Designing a helical minibinder against a Carnobacterium KTSC domain

A protein surface that mixes acidic and hydrophobic side chains poses an awkward chemical problem: a binder has to cover the greasy parts without stripping water from charges it cannot pair. The target here, a KTSC domain-containing protein from an unclassified Carnobacterium, has plenty of both.

Target sequence: MASKINEIKGYFDLDEEQMETLSLVYAHHMDILHNPPEYTMDNITEIKVNSKQNFVSITFTNGKIFHYTADGSWY

The starting design, an 87-residue minibinder: MKVSELIEEVLEVADEGIKILDKLSKKSPLARKAKIKIETKKNKLKKASEYYKKFDINDKSIKRKLIALKLFFFFLVDRVIYKVKNQ

This is the structural model for those sequences.
């Protein structure tokens, strides 16, 4: 089954460490929020890397933007 | 779901990913590098799984890390397939 993650703008800009950050923080973030339907993978519209501040930025269809950091936190 | 059951699921995903990457690794150094990375994480998980089974551990924090590992395996394999197809 083809993953929709490959269709998200900016996904292929991630290196392996940033991909790990995405995987770690997304799993933790969604578990804390009890898997809200507005933040499923299908609702991610863009992924951006901010190398200067060391986070991966995730934008959802509802306009929410989160910054995922390698230590497992988000803001 | 119990931690032990989730571990088995993650190991299955790792095995499927390794199988795919093995077929690609003859002509793609990227695929071989990714295969080794999954194999390393799989082997560490297998060693840890004996401990989790022995003590019947069912911890939410451990489950989150296992889900993250499963996602990482999916992402890594999908990216390698994409790059090989679109070279």
């Amino acid at each position: 089954m083809a993953s929709k993650i490959n269709e998200i703008k900016g996904y292929f800009d991630l290196d392996e460490e940033q991909m790990e950050t995405l995987s770690l923080v997304y799993a933790h973030h969604m578990d804390i929020l009890h898997n809200p339907p507005e933040y499923t993978m299908d609702n991610i519209t863009e992924i951006k890397v901010n190398s200067k501040q060391n986070f991966v930025s995730i934008t959802f269809t509802n306009g929410k933007i989160f910054h995922y950091t390698a230590d497992g936190s988000w803001y | 779901m119990k931690v032990s059951e989730l571990i088995e699921e993650v190991l299955e995903v790792a095995d499927e990913g390794i199988k795919i990457l093995d077929k690609l690794s003859k002509k793609s150094p990227l695929a071989r590098k990714a295969k080794i990375k999954i194999e390393t994480k799989k082997n560490k998980l297998k060693k840890a799984s004996e401990y989790y089974k022995k003590f019947d551990i069912n911890d939410k924090s451990i489950k989150r890390k296992l889900i993250a590992l499963k996602l990482f395996f999916f992402f890594l394999v999908d990216r390698v397939i994409y790059k090989v197809k679109n070279q």

Nothing was measured in a lab, and every structure and outcome comes from a computer prediction. Each script-chosen mutant is built on the current lead and compared with it, beginning with the starting design, which has no reliably modelled position on the target. Target residues are labelled as such, and all others are the binder's.

1. Under K63R/F74I, predicted affinity for the target holds about steady. Both substitutions sit in helix 3, one keeping a positive charge and the other trading a ring for a branched hydrophobe. Neither design docks convincingly, so there are no contacts to interpret, and the starting design stays.

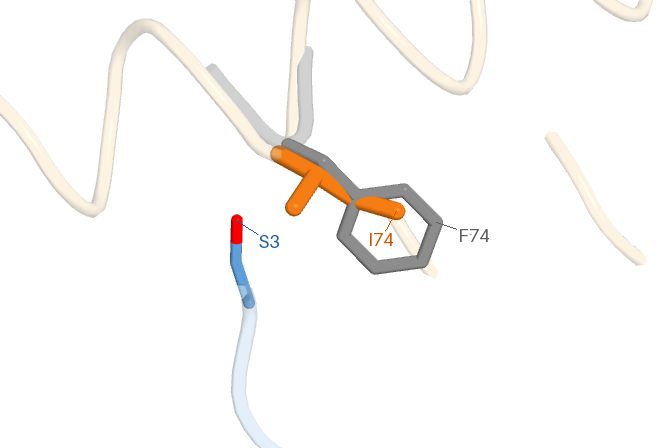
F74I near target S3, with the old side chain gray, the new one orange and target residues blue. Throughout, dashed lines are the polar contacts of just the one model drawn; a bond that most other predictions lack is treated as absent in the text.

2. Mutant L71F/L76Y/R79L is predicted to be affinity-lowering. Helix 3 gains aromatic bulk and loses a charge, but its placement remains uncertain, so contacts cannot explain the decline.

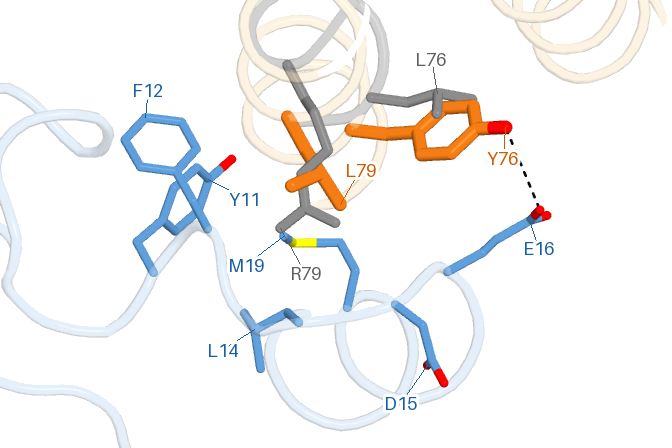
R79L and L76Y near target Y11, F12, L14 and M19.

3. Modelled binding under E39K/F75M/R79K is greatly improved. A definite pose appears, with helix 3 laying M75 against target Y11, M19 and L22, while K79 hydrogen-bonds to the backbone of target L14 and touches target M19. K39, in helix 2, makes no lasting contact. Flexible methionine may fit this hydrophobic patch better than a rigid ring, though no substitution is isolated. All three carry forward.

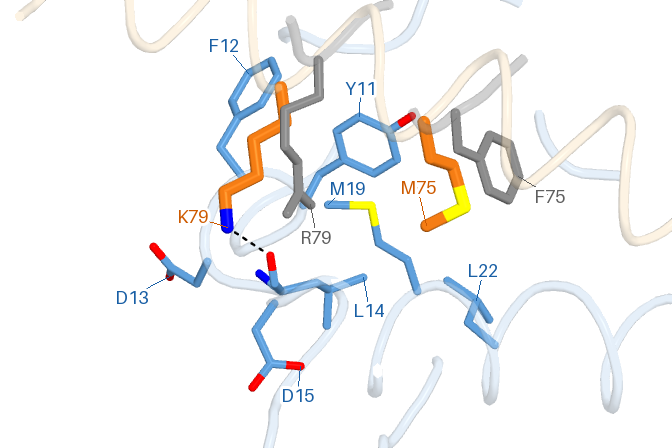
F75M and R79K with target Y11, L14, M19 and L22.

4. Under A68N/F72R, predicted affinity goes down sharply. In the current lead, A68 rests on target S23 and L24, and F72 on target M19 and E20. With both helix 3 positions made polar, the pose becomes unreliable, perhaps partly because asparagine fits poorly where a methyl group sat.

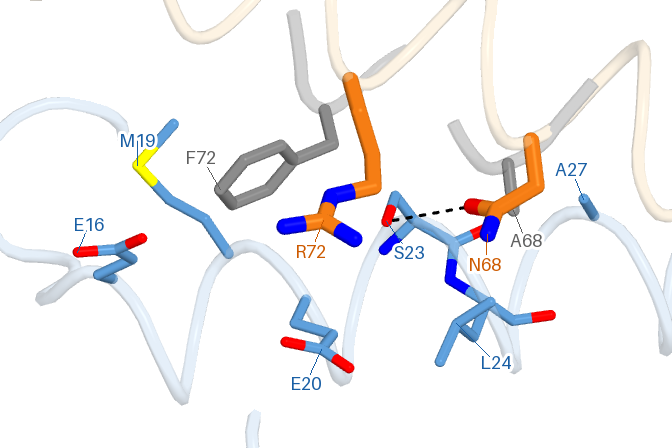
F72R and A68N with target M19, E20, S23 and L24.

5. Mutant F72K/D78N is computed to be strongly affinity-enhancing. K72 gives up the ring's contact with target M19 and forms salt bridges to target E16 and E20. Where D78 hydrogen-bonded to target Y11, N78 bonds to the backbone of target N6 and I8 and lies against target I8 and F12. An amide can donate hydrogen bonds as well as accept them, which plausibly suits this loop.

The binder also shifts, bringing V13, E16 and I20 of helix 1 onto target I5 and breaking the bond from R64 to target H28. This becomes the current lead, with the credit undivided.

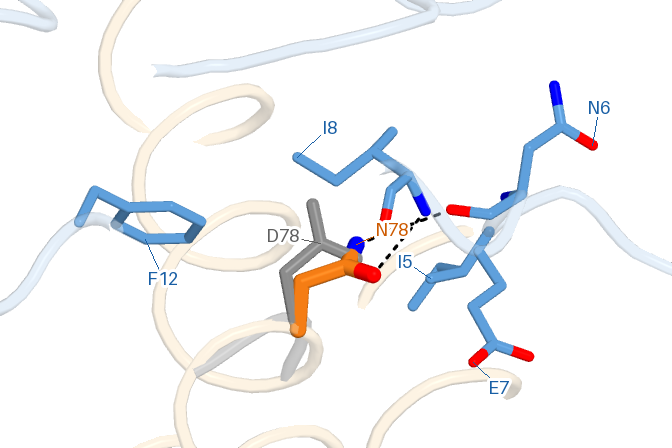
D78N with target N6, I8 and F12, the old binder laid onto the new pose.

6. Predicted binding under A48I/K72F is impaired. Position 48, in helix 2, stays out of contact. F72 regains target M19 but cannot keep lysine's salt bridges, and the pose shifts, taking helix 1 off target I5. Those losses may outweigh gains such as a bridge from K37 to target E20.

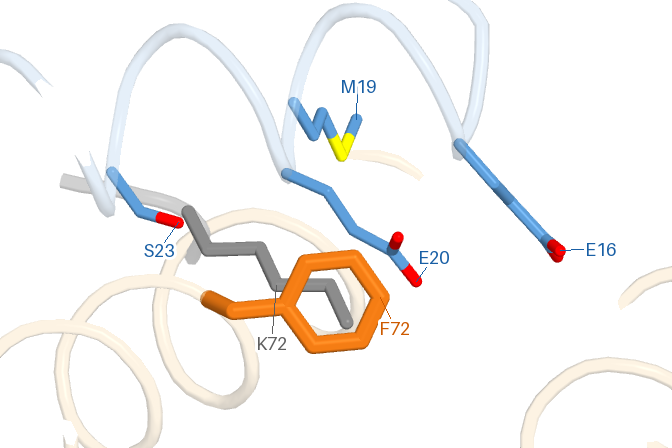
K72F with target E16, M19, E20 and S23.

7. Under K35L/K63R/M75L, expected affinity falls steeply. M75 reaches target F12, M19, L22 and I47, whereas L75 here keeps only target M19, and K72 loses its bridge to target E16. R63 gains a bridge to target D31, and L35 has no steady contact. Poorer hydrophobic packing in this particular combination is a likely cause.

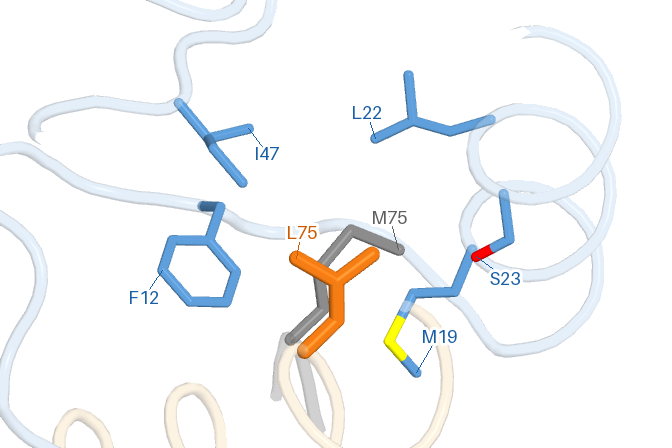
M75L with target F12, M19, L22 and I47.

8. Mutant A68E/K72I is predicted to be strongly affinity-lowering, and it no longer docks reliably. It removes the lysine paired with target E16 and E20 and puts a carboxylate where alanine met target S23 and L24. Crowding and repulsion from this acidic helix could both contribute.

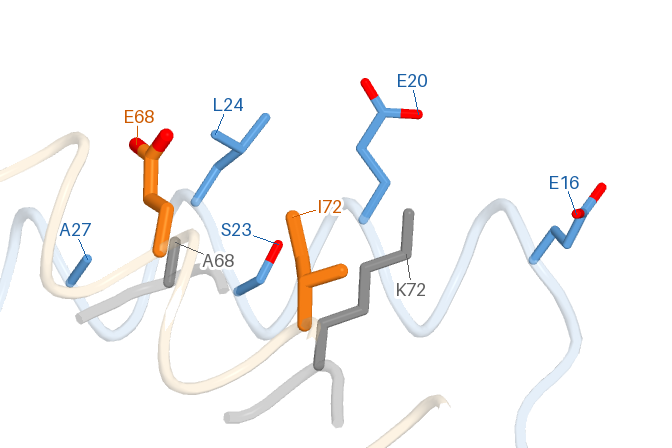
A68E and K72I with target E16, E20, S23 and L24.

9. Computed binding under R64E/L76F/I81L is severely impaired. R64 forms a salt bridge with target D31, so E64 sets like charges side by side, the most obvious suspect. In addition, L81 loses isoleucine's packing against target E7, while position 76 only grazes target M19 with either side chain.

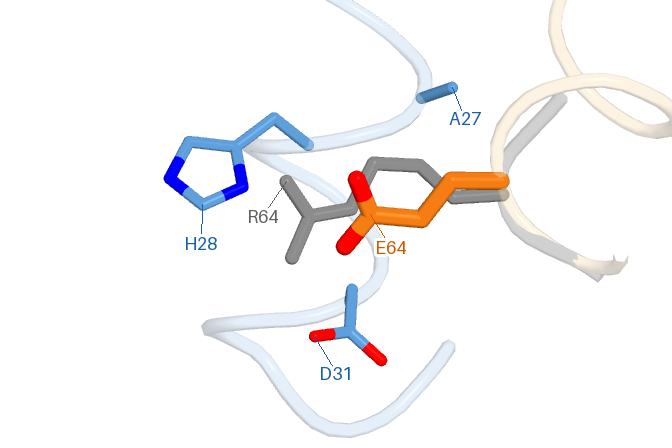
R64E with target A27, H28 and D31.

10. Under F74H/N78M/K79N, modelled affinity drops a long way. F74 covers target I5, I8, M41 and I44, and the smaller, more polar histidine misses the last of these. M78 still packs but cannot reproduce asparagine's bonds to the loop backbone. N79 retains backbone bonding but forfeits a salt bridge to target D13. Any of these losses could matter.

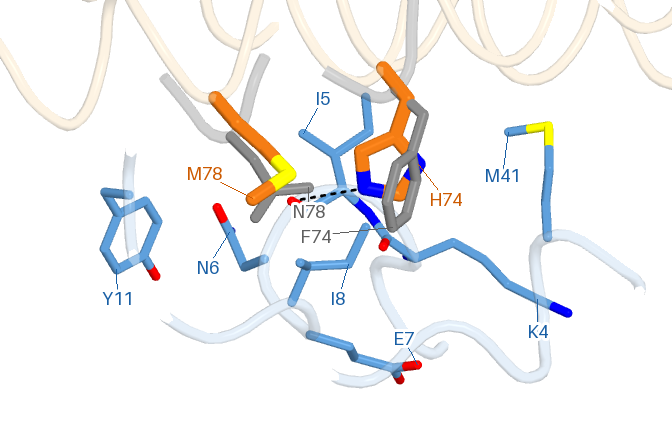
F74H and N78M with target I5, N6, I8, Y11 and M41.

11. Mutant K23E/K72F/M75L is predicted to be affinity-enhancing. F72 replaces salt bridges with packing across target E16, M19 and E20. L75 gives up target I47 but holds target F12, M19 and L22, and K79 regains target M19. Position 23, in helix 1, has no steady contact before or after.

K72F and M75L each appeared in a losing mutant, so context evidently matters. They lie about a helical turn apart and may pack best together, although their companion substitutions also differ. All three enter the current lead.

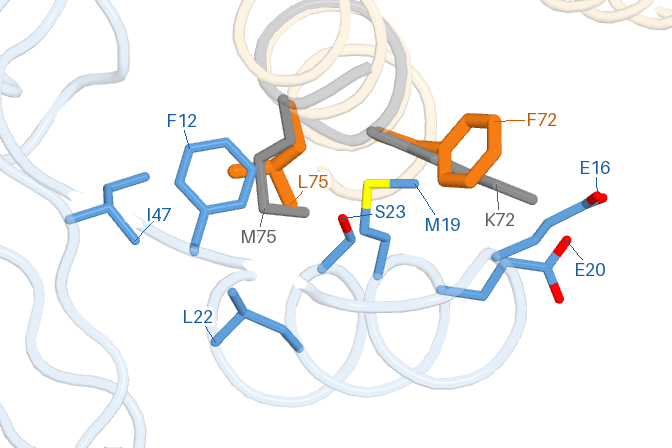
M75L and K72F with target F12, E16, M19, E20 and L22.

12. Predicted binding under V13A/R64N/Y82H is impaired. V13 sits against target I5 and M41, but alanine only brushes target I5. N64 reduces the salt bridge with target D31 to a hydrogen bond and leaves target A27 and H28. H82 keeps tyrosine's contact with target Y11, so lost reach at 13 and 64 seems the likelier explanation.

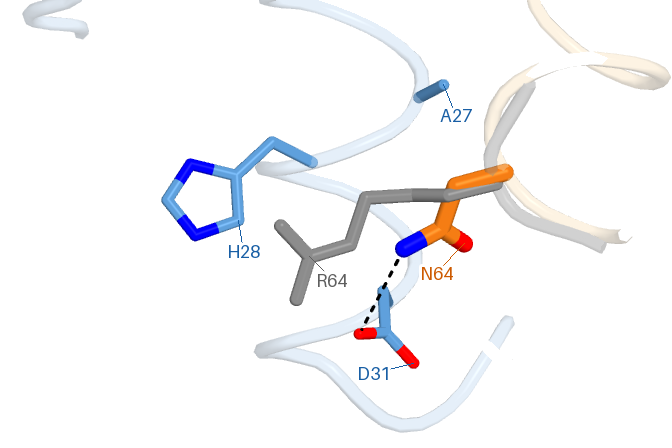
R64N with target A27, H28 and D31.

13. Under L75Y/V77M/K85S, computed affinity goes down sharply, leaving no dependable pose. Judging from the current lead, tyrosine may be too bulky and polar for the patch at target F12, M19 and L22. The mutant also replaces a valine touching target I5 and a lysine paired with target E7.

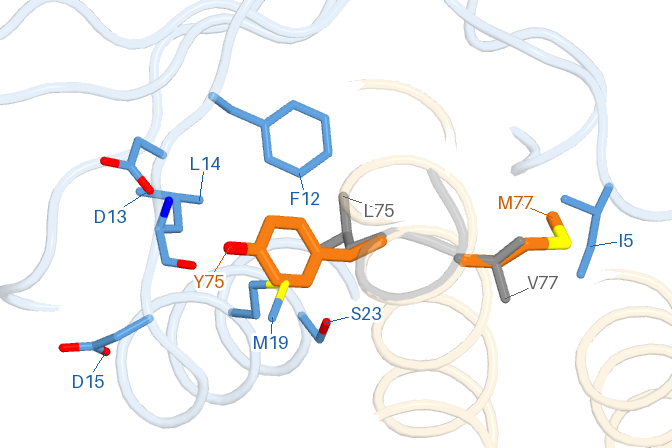
L75Y and V77M with target I5, F12 and M19, the mutant laid onto the earlier design's pose.

14. Mutant K41M/A68K/F72M is modelled as strongly affinity-lowering. Helix 2 loses the salt bridge from K41 to target E20, while K68 forms its own bridge there. M72 keeps target M19 but lacks the ring's packing with target E16 and E20. The replacement charge pair apparently cannot make up for the rest.

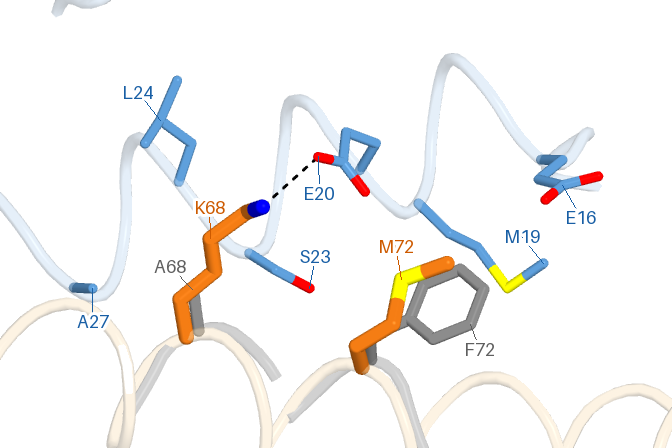
F72M and A68K with target E16, M19, E20, S23 and L24.

15. Binding under A68F/F74I is expected to be impaired. F68 adds contact with target E20, but I74 falls short of target I8 and I44, and I20 leaves target I5. Although I67 and L71 pick up target M41, the result suggests that these additions are a poor exchange for the ring at 74.

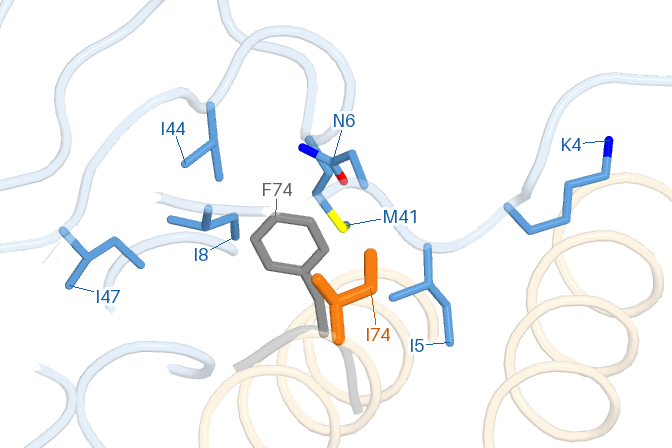
F74I with target I5, I8, M41 and I44.

16. Under G17Q/F72Y/L75F, predicted affinity falls steeply. Y72 adds a hydrogen bond to target E16, while F75 leaves target F12 and reaches target S23, M41 and I47. Q17 loses glycine's faint contact with target I5, and its helix 1 neighbours V13 and I20 let go too. Extra bulk at 17 or 75 may disturb how that helix sits.

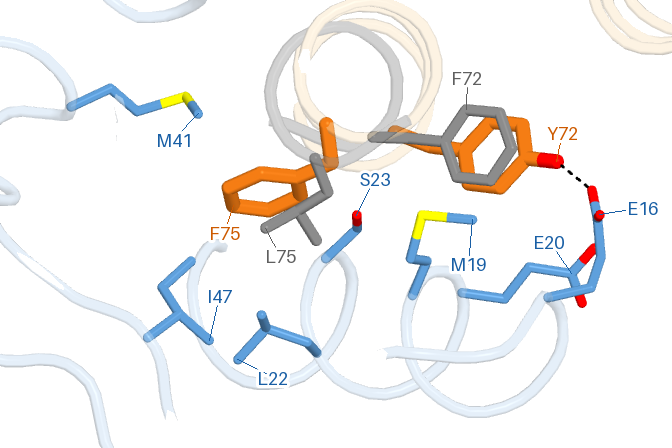
L75F and F72Y with target E16, M19, L22, M41 and I47.

17. Mutant E12K/L75F/Y82R is computed to be strongly affinity-lowering. F75 extends to target L14, I47 and V56 but loses target L22. R82 trades packing on target Y11 for backbone bonds to target I8 and G10, and position 12 remains peripheral. V13 again leaves target I5, and F74 leaves target I44, consistent with a ring at 75 gaining contacts at other residues' expense.

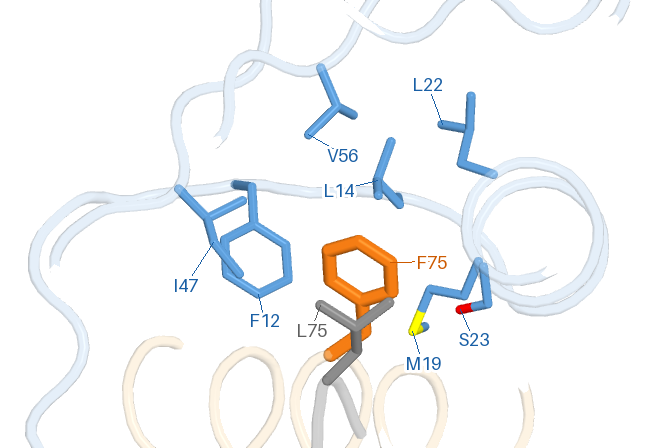
L75F with target F12, L14, M19, I47 and V56.

18. Modelled binding under E16F/F72Y/K79T is impaired. The binder's E16 hydrogen-bonds to the backbone of target K4 and I5, which a phenyl ring cannot do, and the short T79 loses lysine's bond to the backbone of target L14. Y72 again bonds to target E16, seemingly too little to compensate.

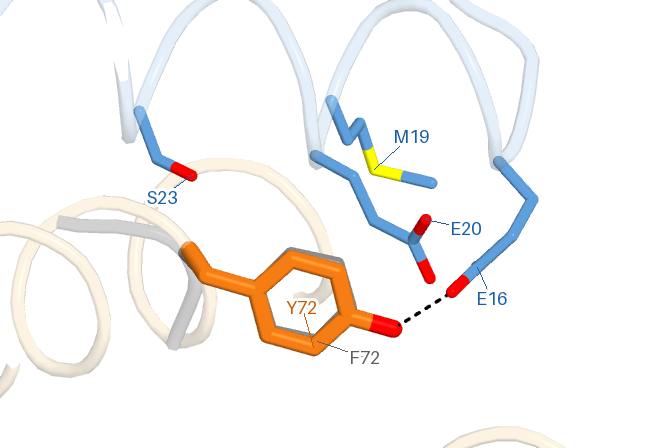
F72Y with target E16, M19, E20 and S23.

The best design overall is mutant 11, which differs from the start by K23E/E39K/F75L/D78N/R79K. Its interface is confidently modelled, and it is predicted to bind far better than the starting design.

Final sequence: MKVSELIEEVLEVADEGIKILDELSKKSPLARKAKIKIKTKKNKLKKASEYYKKFDINDKSIKRKLIALKLFFFLLVNKVIYKVKNQ

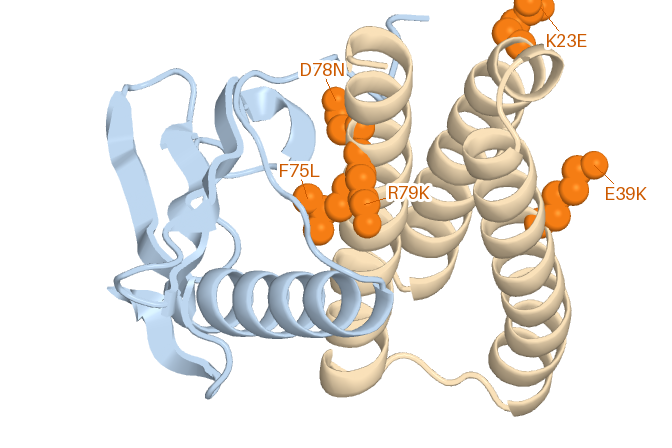
The final complex, with the target pale blue, the binder pale orange and side chains that differ from the start as orange spheres.

The predictions favor a hydrophobic centre on helix 3: F74 against target I5, I8, M41 and I44, a nonaromatic residue at 75 against target F12, M19 and L22, and a small alanine at 68. Leucine at 75 does best alongside F72, while methionine works with K72. Helix 1 adds V13 and I20 over target I5.

Around that centre, they favor side chains that hydrogen-bond to the target's loop backbone, namely the binder's E16, N78 and K79. They also favor positive charges opposite the acids, with K41 facing target E20, R64 facing target D31 and K85 facing target E7.

They disfavor aromatics at 75, larger residues at 68, an acid at 64, and shortening the side chains at 13, 64, 74 or 79. Because substitutions always came in groups, each of these preferences is an inference from combinations.